The surface this antibody Fv covers is a mostly helical stretch of large ribosomal subunit protein uL29 from Pseudomonadota, where exposed hydrophobic side chains lie among positively charged ones. All structures and binding effects here are computed, not measured, and may be mistaken.

Target sequence: MKASDLREKAVAELEQELVALRKEQFNLRMQMGSGQGVRPHLFNEARKNIARVKTVIAEKQQASKAS

Starting design: VH: QVQLVQSGAEVKKPGSSVKVSCKASGGNFAEPHIAYSWVRQAPGQGLEWMGGIVPSNGIINYAQKFQGRVTITADESTSTAYMELSSLRSEDTAVYYCARLVFLNRFDVWGQGTTVTVSS VL: DIQMTQSPSSVSTSVGDRVTITCRASQDISDELAWYQQKPGKAPKLLIYDATKLYSGVPSRFSGSGSGTDFTLTISTLQPEDFATYYCQQVLSPPFTFGGGTKVDIK

This is the structural model for those sequences.
Amino acid sequence: MKASDLREKAVAELEQELVALRKEQFNLRMQMGSGQGVRPHLFNEARKNIARVKTVIAEKQQASKAS
Amino acid sequence: QVQLVQSGAEVKKPGSSVKVSCKASGGNFAEPHIAYSWVRQAPGQGLEWMGGIVPSNGIINYAQKFQGRVTITADESTSTAYMELSSLRSEDTAVYYCARLVFLNRFDVWGQGTTVTVSS
Amino acid sequence: DIQMTQSPSSVSTSVGDRVTITCRASQDISDELAWYQQKPGKAPKLLIYDATKLYSGVPSRFSGSGSGTDFTLTISTLQPEDFATYYCQQVLSPPFTFGGGTKVDIK
Repeated sequence: MKASDLREKAVAELEQELVALRKEQFNLRMQMGSGQGVRPHLFNEARKNIARVKTVIAEKQQASKAS
Repeated sequence: QVQLVQSGAEVKKPGSSVKVSCKASGGNFAEPHIAYSWVRQAPGQGLEWMGGIVPSNGIINYAQKFQGRVTITADESTSTAYMELSSLRSEDTAVYYCARLVFLNRFDVWGQGTTVTVSS
Repeated sequence: DIQMTQSPSSVSTSVGDRVTITCRASQDISDELAWYQQKPGKAPKLLIYDATKLYSGVPSRFSGSGSGTDFTLTISTLQPEDFATYYCQQVLSPPFTFGGGTKVDIK
């Protein structure tokens, strides 16, 4: 998931992406804790993607307030 | 609004078991990406996470300290989570809370607590 | 298991004071930290989630900061209703461990 692709999306779409990513992270978190085999890089990828989406949302909201 | 209502106080003898219930009202008990956890607090002590269950898929996590003594279950038809602690000792005297974990990484709703007293 | 070390264990303070409570994780937990307030005989109440975000209905005098391993809860101007015990909790992975608590007392 690239930041440039995210910047093409509206804030409302990015908020929905964030919800989907958080739900994915929740599933991986609970599976890992139960001893089910979850590869650590999948959990870390989810964390990174959440951070990217949050960053792009903040950039867009700051730009809209600069009026 | 989700509310968690727990079963009443219990007085138990050492070596017995206790089963505490936590009924969720306001819907969405078996929604994906929601978990129900149990947290206890001995008198004058801090909070201790015991375990939790994801009702939608049955995934259960236990803290290692309680592994083998605690059993956490969920009944979707009654929107109720349960925690059973066996081989009770005086050190298990505590208030037992249930709390809802949502995918937004927070325990946003807590039950009122159930006091369990273990005495001879 | 991720250990959460909270300090101080207690603080005696006055209404109007600034109170700072710290929490340290034994490993990197990113921003996966929550702060709770608990009054005697009551269930904990969520104050801060994601290390810095104020939960709905929580007064703005509460703030959280930090990421990684070091986190801070600040009460900017202590009010009478803020005398309570405060807990941090990591929510990165089960077991979702708590800090030992900080009791904020009058005086």

Binder residues carry H: for the heavy chain or L: for the light chain, numbered sequentially along each; unprefixed residues belong to the target. Each variant is built on and compared with the template, the best design so far. Its mutations are discarded unless it becomes the new template.

Problem: In CDR-H3, H:Leu101 packs against the target's Phe26. What does H:L101T do?

Solution: Computed binding goes down sharply, and no reliable pose emerges. Threonine is shorter and more polar than leucine, so it probably covers the aromatic ring poorly.

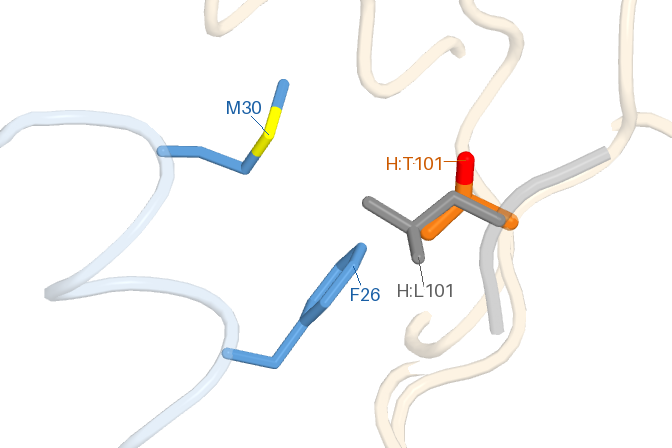
H:L101T near Phe26 and Met30, with the old side chain gray, the new one orange and target residues blue. Throughout, dashed lines are the polar contacts of just the one model drawn; only those that persist from model to model count as bonds in the text.

Problem: H:Asn61 lies against Gly33 and Ser34 and hydrogen-bonds to the backbone of Met30 and Ser34, while H:Asn105 hydrogen-bonds to Arg29. How does H:N61S/H:N105I fare?

Solution: It is predicted to weaken binding. H:Ser61 reaches only Gly33, bonding to its backbone, and H:Ile105 packs on Phe26 and Arg29 without a hydrogen bond. Losing either asparagine's polar contacts could be responsible.

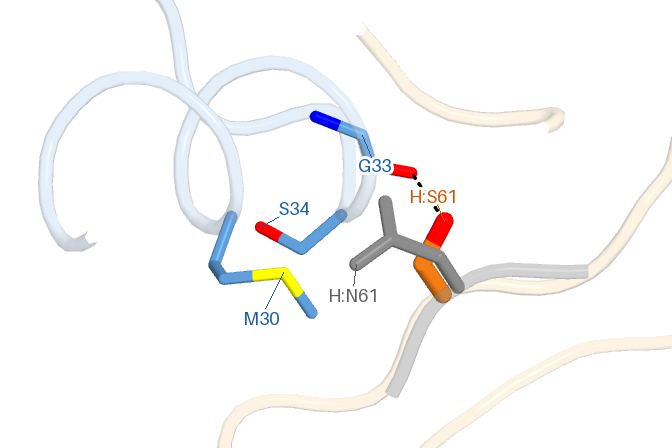
H:N61S with Met30, Gly33 and Ser34.

Problem: H:Ile59 rests on Met30, and H:Phe103 spans Val19, Arg22, Lys23 and Phe26. What follows from H:I59S/H:F103V?

Solution: The pair is expected to reduce affinity. H:Ser59 still meets Met30, but H:Val103 loses Val19 and Phe26. Both side chains shrink, probably burying less hydrophobic surface.

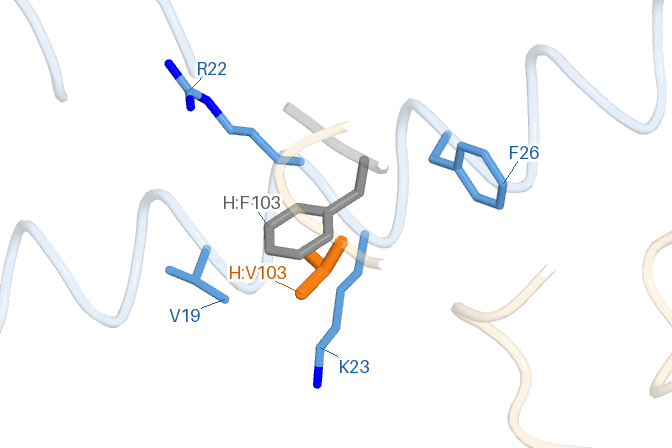
H:F103V with Val19, Arg22, Lys23 and Phe26.

Problem: H:Val54 packs on Phe26 and Met30, whereas L:Ser93 only grazes Arg29. What is the effect of H:V54F/L:S93Q?

Solution: It is predicted to destabilize the complex severely, leaving no trustworthy pose. A ring may be too bulky for valine's space, though the glutamine cannot be cleared of blame.

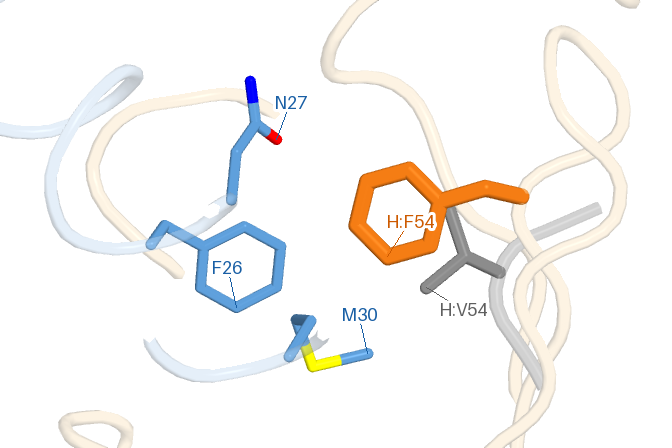
H:V54F with Phe26, Asn27 and Met30.

Problem: What happens when L:S93Y alone replaces that serine at the fringe of Arg29?

Solution: Computed binding stays about level. The tyrosine merely brushes Arg29 and Phe43, although neighboring L:Leu92 gains contact with Arg47. The ring seems to find little to grip.

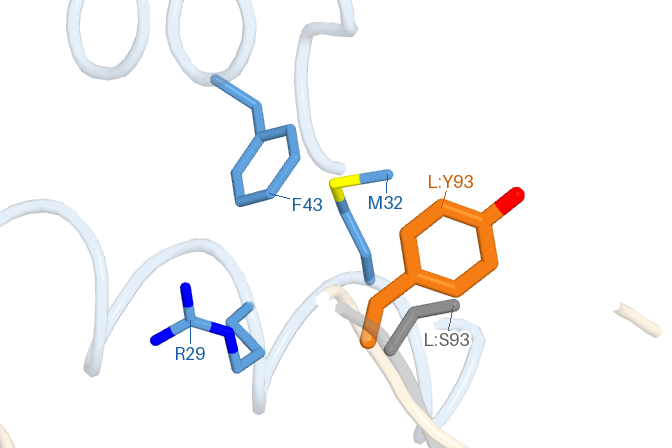
L:S93Y with Arg29, Met32 and Phe43.

Problem: H:Val54 sits on Phe26 and Met30, and L:Asp28 scarcely reaches Arg47. How does H:V54I/L:D28P compare?

Solution: This variant is inferior by the score. H:Ile54 keeps valine's partners, L:Pro28 has no lasting contact, and H:Asn61 loses its hydrogen bonds to the target backbone. The extra carbon may nudge CDR-H2, or proline may distort CDR-L1.

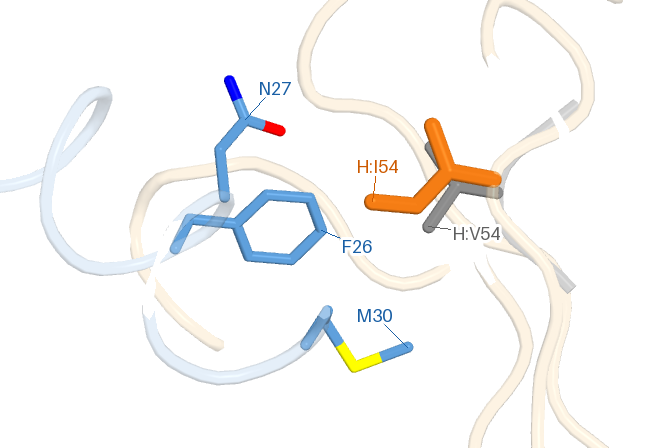
H:V54I with Phe26, Asn27 and Met30.

Problem: H:Ala35 touches Phe26, and L:Asp50 forms a salt bridge with Arg22. What comes of H:A35F/L:D50K?

Solution: Computed binding goes down. H:Phe35 reaches Met30 as well as Phe26, but L:Lys50 puts positive charge near Arg22 and Lys54, and H:Asn105 loses its bond to Arg29. Repulsion is a plausible cause, as is crowding by the ring.

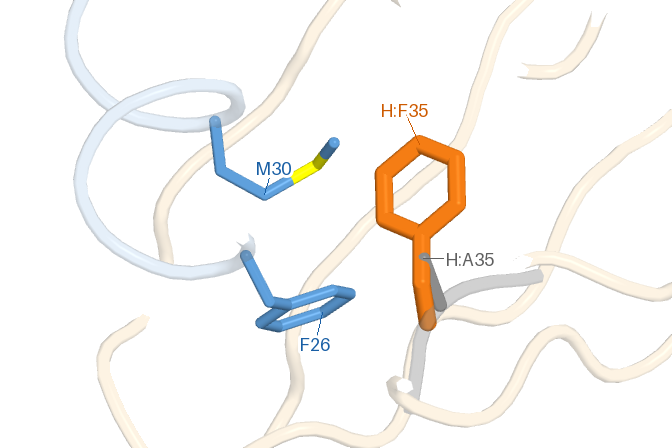
H:A35F with Phe26 and Met30.

Problem: L:Glu32 hydrogen-bonds to Gln25 and pairs with the charge of Arg29. What does L:E32R do?

Solution: Predicted affinity hardly moves. The arginine sits near the like-charged Lys54, H:His33 loses Phe26 and Asn27, and H:Phe103 loses Phe26. Meanwhile H:Leu104 settles onto Gln25, Phe26 and Arg29. That repacking may compensate, and the glutamate appears dispensable.

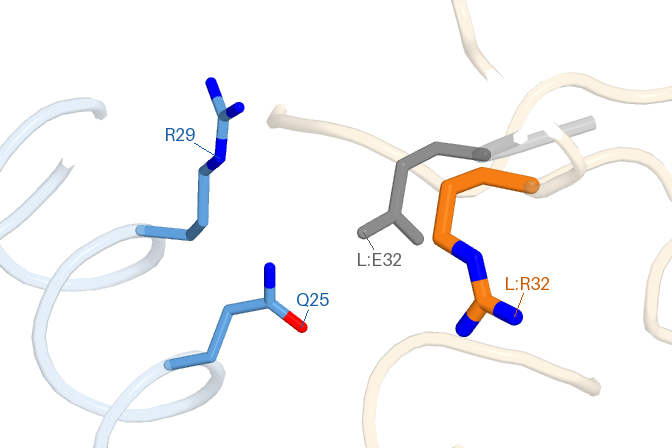
L:E32R with Gln25 and Arg29.

Problem: The ring of H:Phe103 covers Val19, Arg22, Lys23 and Phe26. How does H:F103M fare?

Solution: It is predicted to weaken binding. Methionine retains only Lys23, while H:His33 and H:Asn105 lose their hydrogen bonds. Together with the earlier valine, this suggests that the site needs a broad, flat side chain more than mere hydrophobicity.

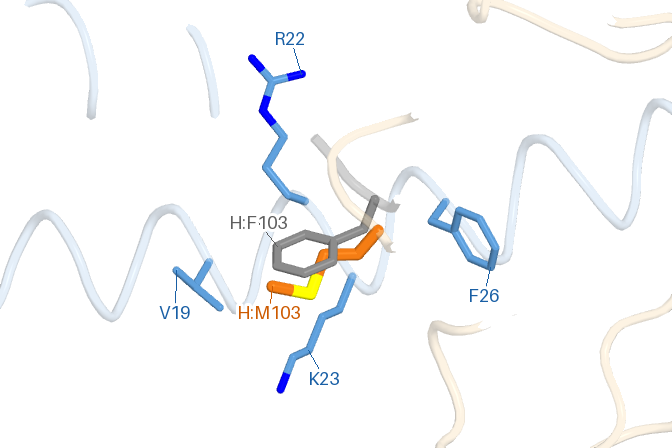
H:F103M with Val19, Arg22, Lys23 and Phe26.

Problem: H:Val102 skims Phe26, and the backbone of L:Val91 hydrogen-bonds to Arg29. What results from H:V102Y/L:V91F?

Solution: The pair is expected to reduce affinity greatly, and the model finds no convincing pose. Either ring might disturb the packing of the CDR3 loops, but no contacts are available to confirm this.

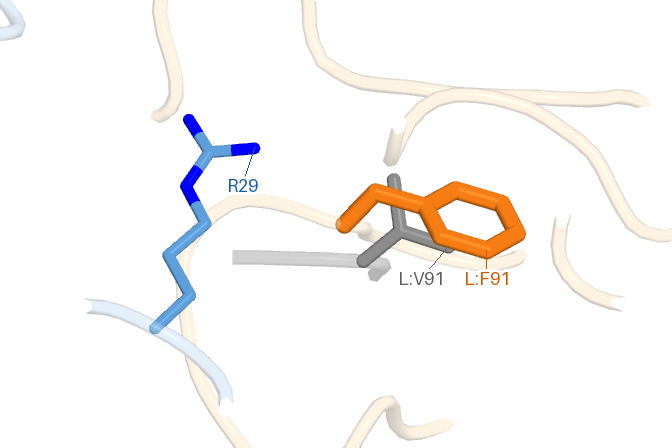
L:V91F with Arg29.

Problem: L:Ser30, in CDR-L1, lies just within reach of Arg47. What is the effect of L:S30D?

Solution: It is predicted to strengthen binding, and this variant becomes the template. L:Asp30 forms a salt bridge with Arg47, which also gains a hydrogen bond to the L:Asp28 backbone and packing from L:Leu92. The carboxylate probably holds the flexible arginine where its neighbors can engage it.

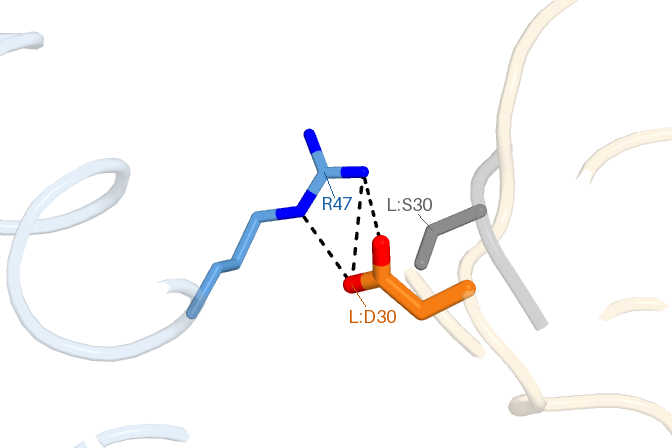
L:S30D with Arg47.

Problem: H:Leu101 packs on Phe26, while in this template L:Glu32 makes only glancing contact with Gln25 and Arg29. How does H:L101F/L:E32Y compare?

Solution: Computed binding goes up by a wide margin, and both mutations enter the template. H:Phe101 covers Met30 as well as Phe26, and L:Tyr32 both packs against and hydrogen-bonds to Gln25, although L:Val91 loses its bond to Arg29. The rings probably fill the interface more fully, but their shares of the gain are unknown.

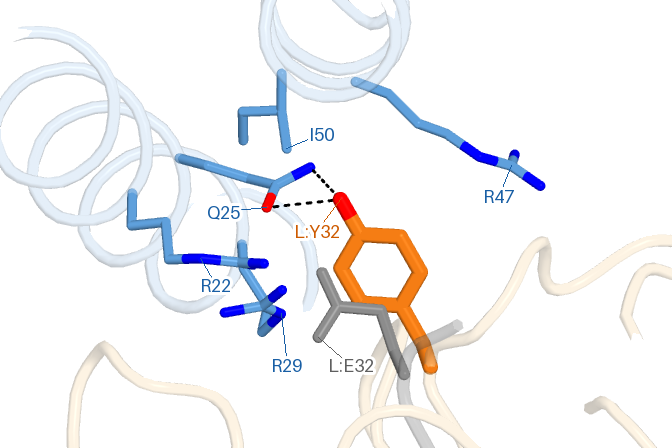
L:E32Y with Arg22, Gln25, Arg29, Arg47 and Ile50.

Problem: H:His33 packs on Lys23 and Phe26 and hydrogen-bonds to Asn27, and H:Phe103 lies across Val19, Arg22, Lys23 and Phe26. What does H:H33F/H:F103Y do?

Solution: Expected affinity is essentially unchanged. H:Phe33 trades the Asn27 hydrogen bond for packing, and H:Tyr103 keeps all of phenylalanine's partners. Preserving a ring seems sufficient at both sites.

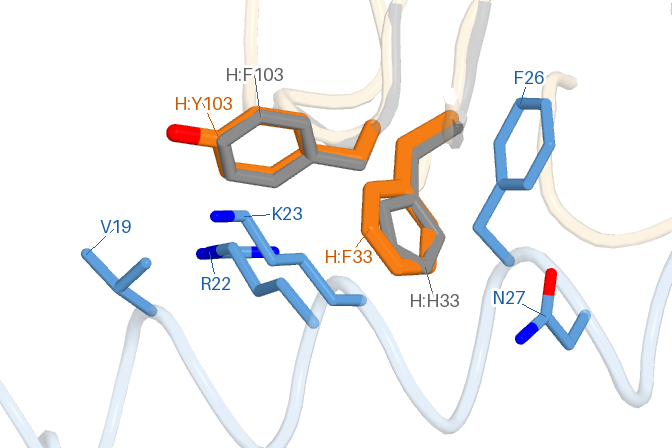
H:H33F/H:F103Y with Val19, Arg22, Lys23, Phe26 and Asn27.

Problem: H:Ile60 has only marginal contact with Ser34. What follows from H:I60R?

Solution: The variant is about even by the score. Arginine is just as marginal there, so its charge probably stays clear of the interface.

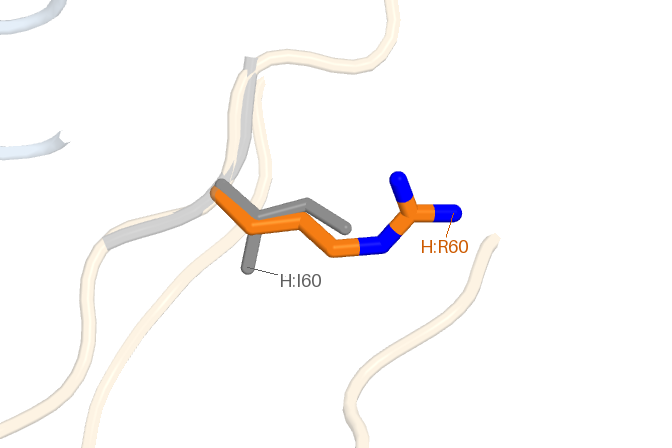
H:I60R, with no target residue close enough to be drawn.

Problem: H:Asn105 hydrogen-bonds to Arg29, and L:Tyr32 packs on and bonds to Gln25. How does H:N105V/L:Y32T fare?

Solution: It is predicted to destabilize the complex greatly. Neither new residue keeps steady contact with the target. Valine's side chain cannot hydrogen-bond and threonine is probably too short to reach Gln25, so either loss could matter.

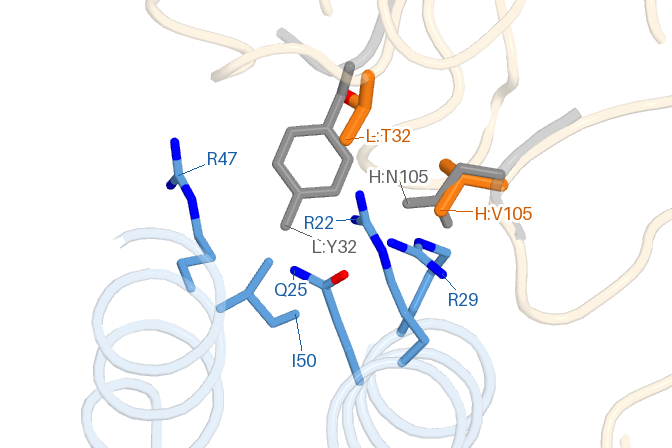
H:N105V/L:Y32T with Arg22, Gln25, Arg29, Arg47 and Ile50.

Problem: H:Val102 grazes Phe26, and L:Pro94 now rests on Arg29. What comes of H:V102T/L:P94L?

Solution: The pair is expected to enhance affinity and is carried into the template. H:Thr102 and L:Leu94 keep much the same contacts as their predecessors, while L:Val91 regains its backbone bond to Arg29 and L:Phe96 loses Met30. Removing proline may let CDR-L3 settle around Arg29, but the contacts explain little and neither mutation is tested alone.

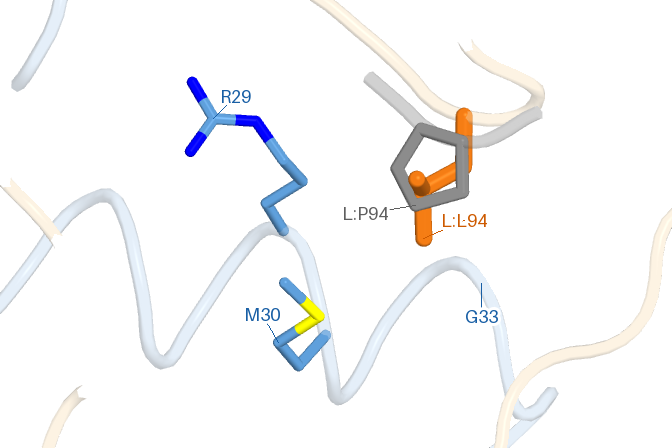
L:P94L with Arg29, Met30 and Gly33.

Problem: L:Asp28 now holds Arg47 through a salt bridge and a backbone hydrogen bond, and L:Asp50 pairs with Arg22. What does L:D28S/L:D50T do?

Solution: Computed binding holds roughly steady. L:Ser28 keeps the backbone bond, L:Thr50 only brushes Arg22 and Lys54, and H:Ile59 picks up Gln36. The lost salt bridges apparently add little, perhaps because they are exposed to water and L:Asp30 remains beside Arg47.

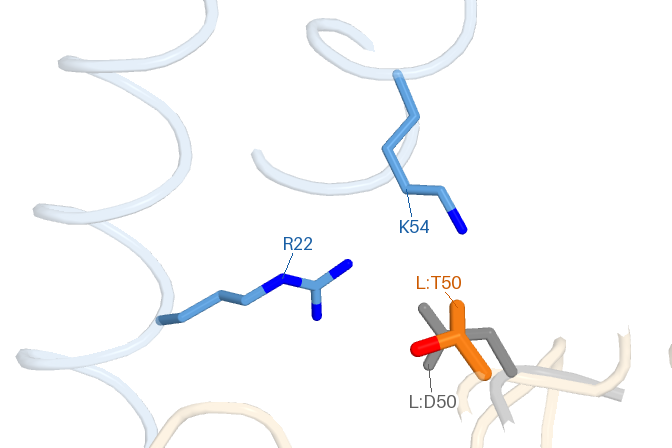
L:D50T with Arg22 and Lys54.

Problem: H:His33 contacts Lys23, Phe26 and Asn27, and H:Phe101 covers Phe26 and Met30. What is the effect of H:H33F/H:F101L?

Solution: Predicted affinity remains about the same. H:Phe33 again packs on Asn27 in place of bonding to it, and H:Leu101 touches only Phe26. Leucine thus seems adequate, hinting that L:Tyr32 supplied much of the earlier large gain, although H:Phe33 could be masking a loss.

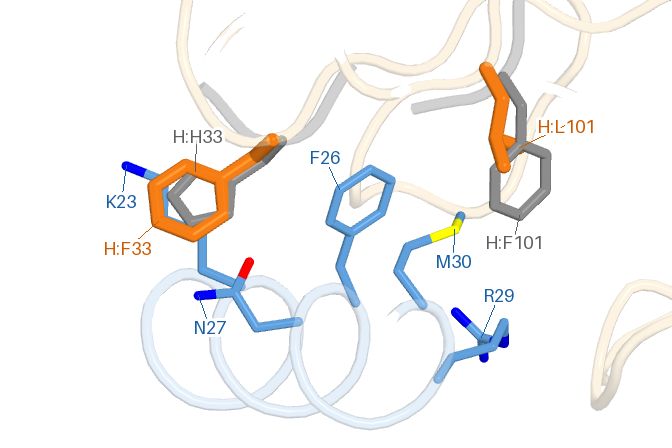
H:H33F/H:F101L with Lys23, Phe26, Asn27, Arg29 and Met30.

The best design overall carries H:L101F/H:V102T/L:S30D/L:E32Y/L:P94L. It is predicted to bind far more strongly than the starting design, with a confidently modelled interface.

Final design: VH: QVQLVQSGAEVKKPGSSVKVSCKASGGNFAEPHIAYSWVRQAPGQGLEWMGGIVPSNGIINYAQKFQGRVTITADESTSTAYMELSSLRSEDTAVYYCARFTFLNRFDVWGQGTTVTVSS VL: DIQMTQSPSSVSTSVGDRVTITCRASQDIDDYLAWYQQKPGKAPKLLIYDATKLYSGVPSRFSGSGSGTDFTLTISTLQPEDFATYYCQQVLSLPFTFGGGTKVDIK

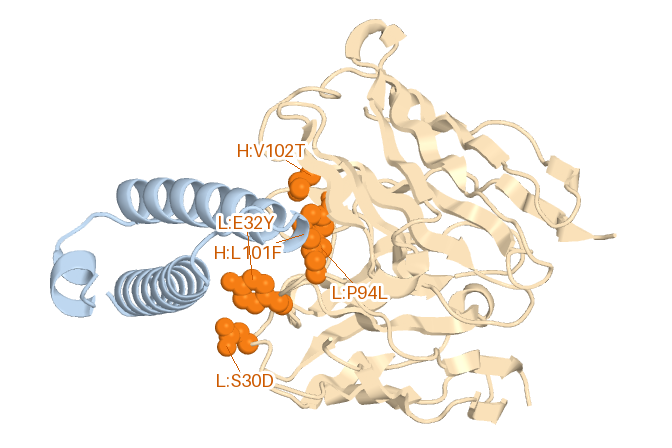
The final complex, with the target pale blue, the binder pale orange and side chains that differ from the start as orange spheres.

On this target, the predictions favor hydrophobic cover for Phe26 and Met30: phenylalanine or leucine at H:101, supported by H:Ala35, H:Val54 and H:Ile59. They favor an aromatic ring at H:103, across Val19, Arg22, Lys23 and Phe26, and accept histidine or phenylalanine at H:33.

Around that patch, the predictions favor aspartate at L:30 for Arg47 and tyrosine at L:32 for Gln25. The best design also keeps H:Asn61 bonded to the target backbone and surrounds Arg29 with H:Asn105 and CDR-L3, including L:Leu94, which arrives together with H:Thr102. Salt bridges differ in apparent value, since those from L:28 and L:50 can go at little computed cost, and the peripheral H:60 and L:93 each tolerate a larger residue.

The clearest things to avoid are a small polar residue at H:101 and a nonaromatic one at H:103. Evidence from paired mutations also counsels against added bulk at H:35, H:54, H:102 or L:91, positive charge at L:50, shortening L:Tyr32, and replacing the asparagines at H:61 and H:105.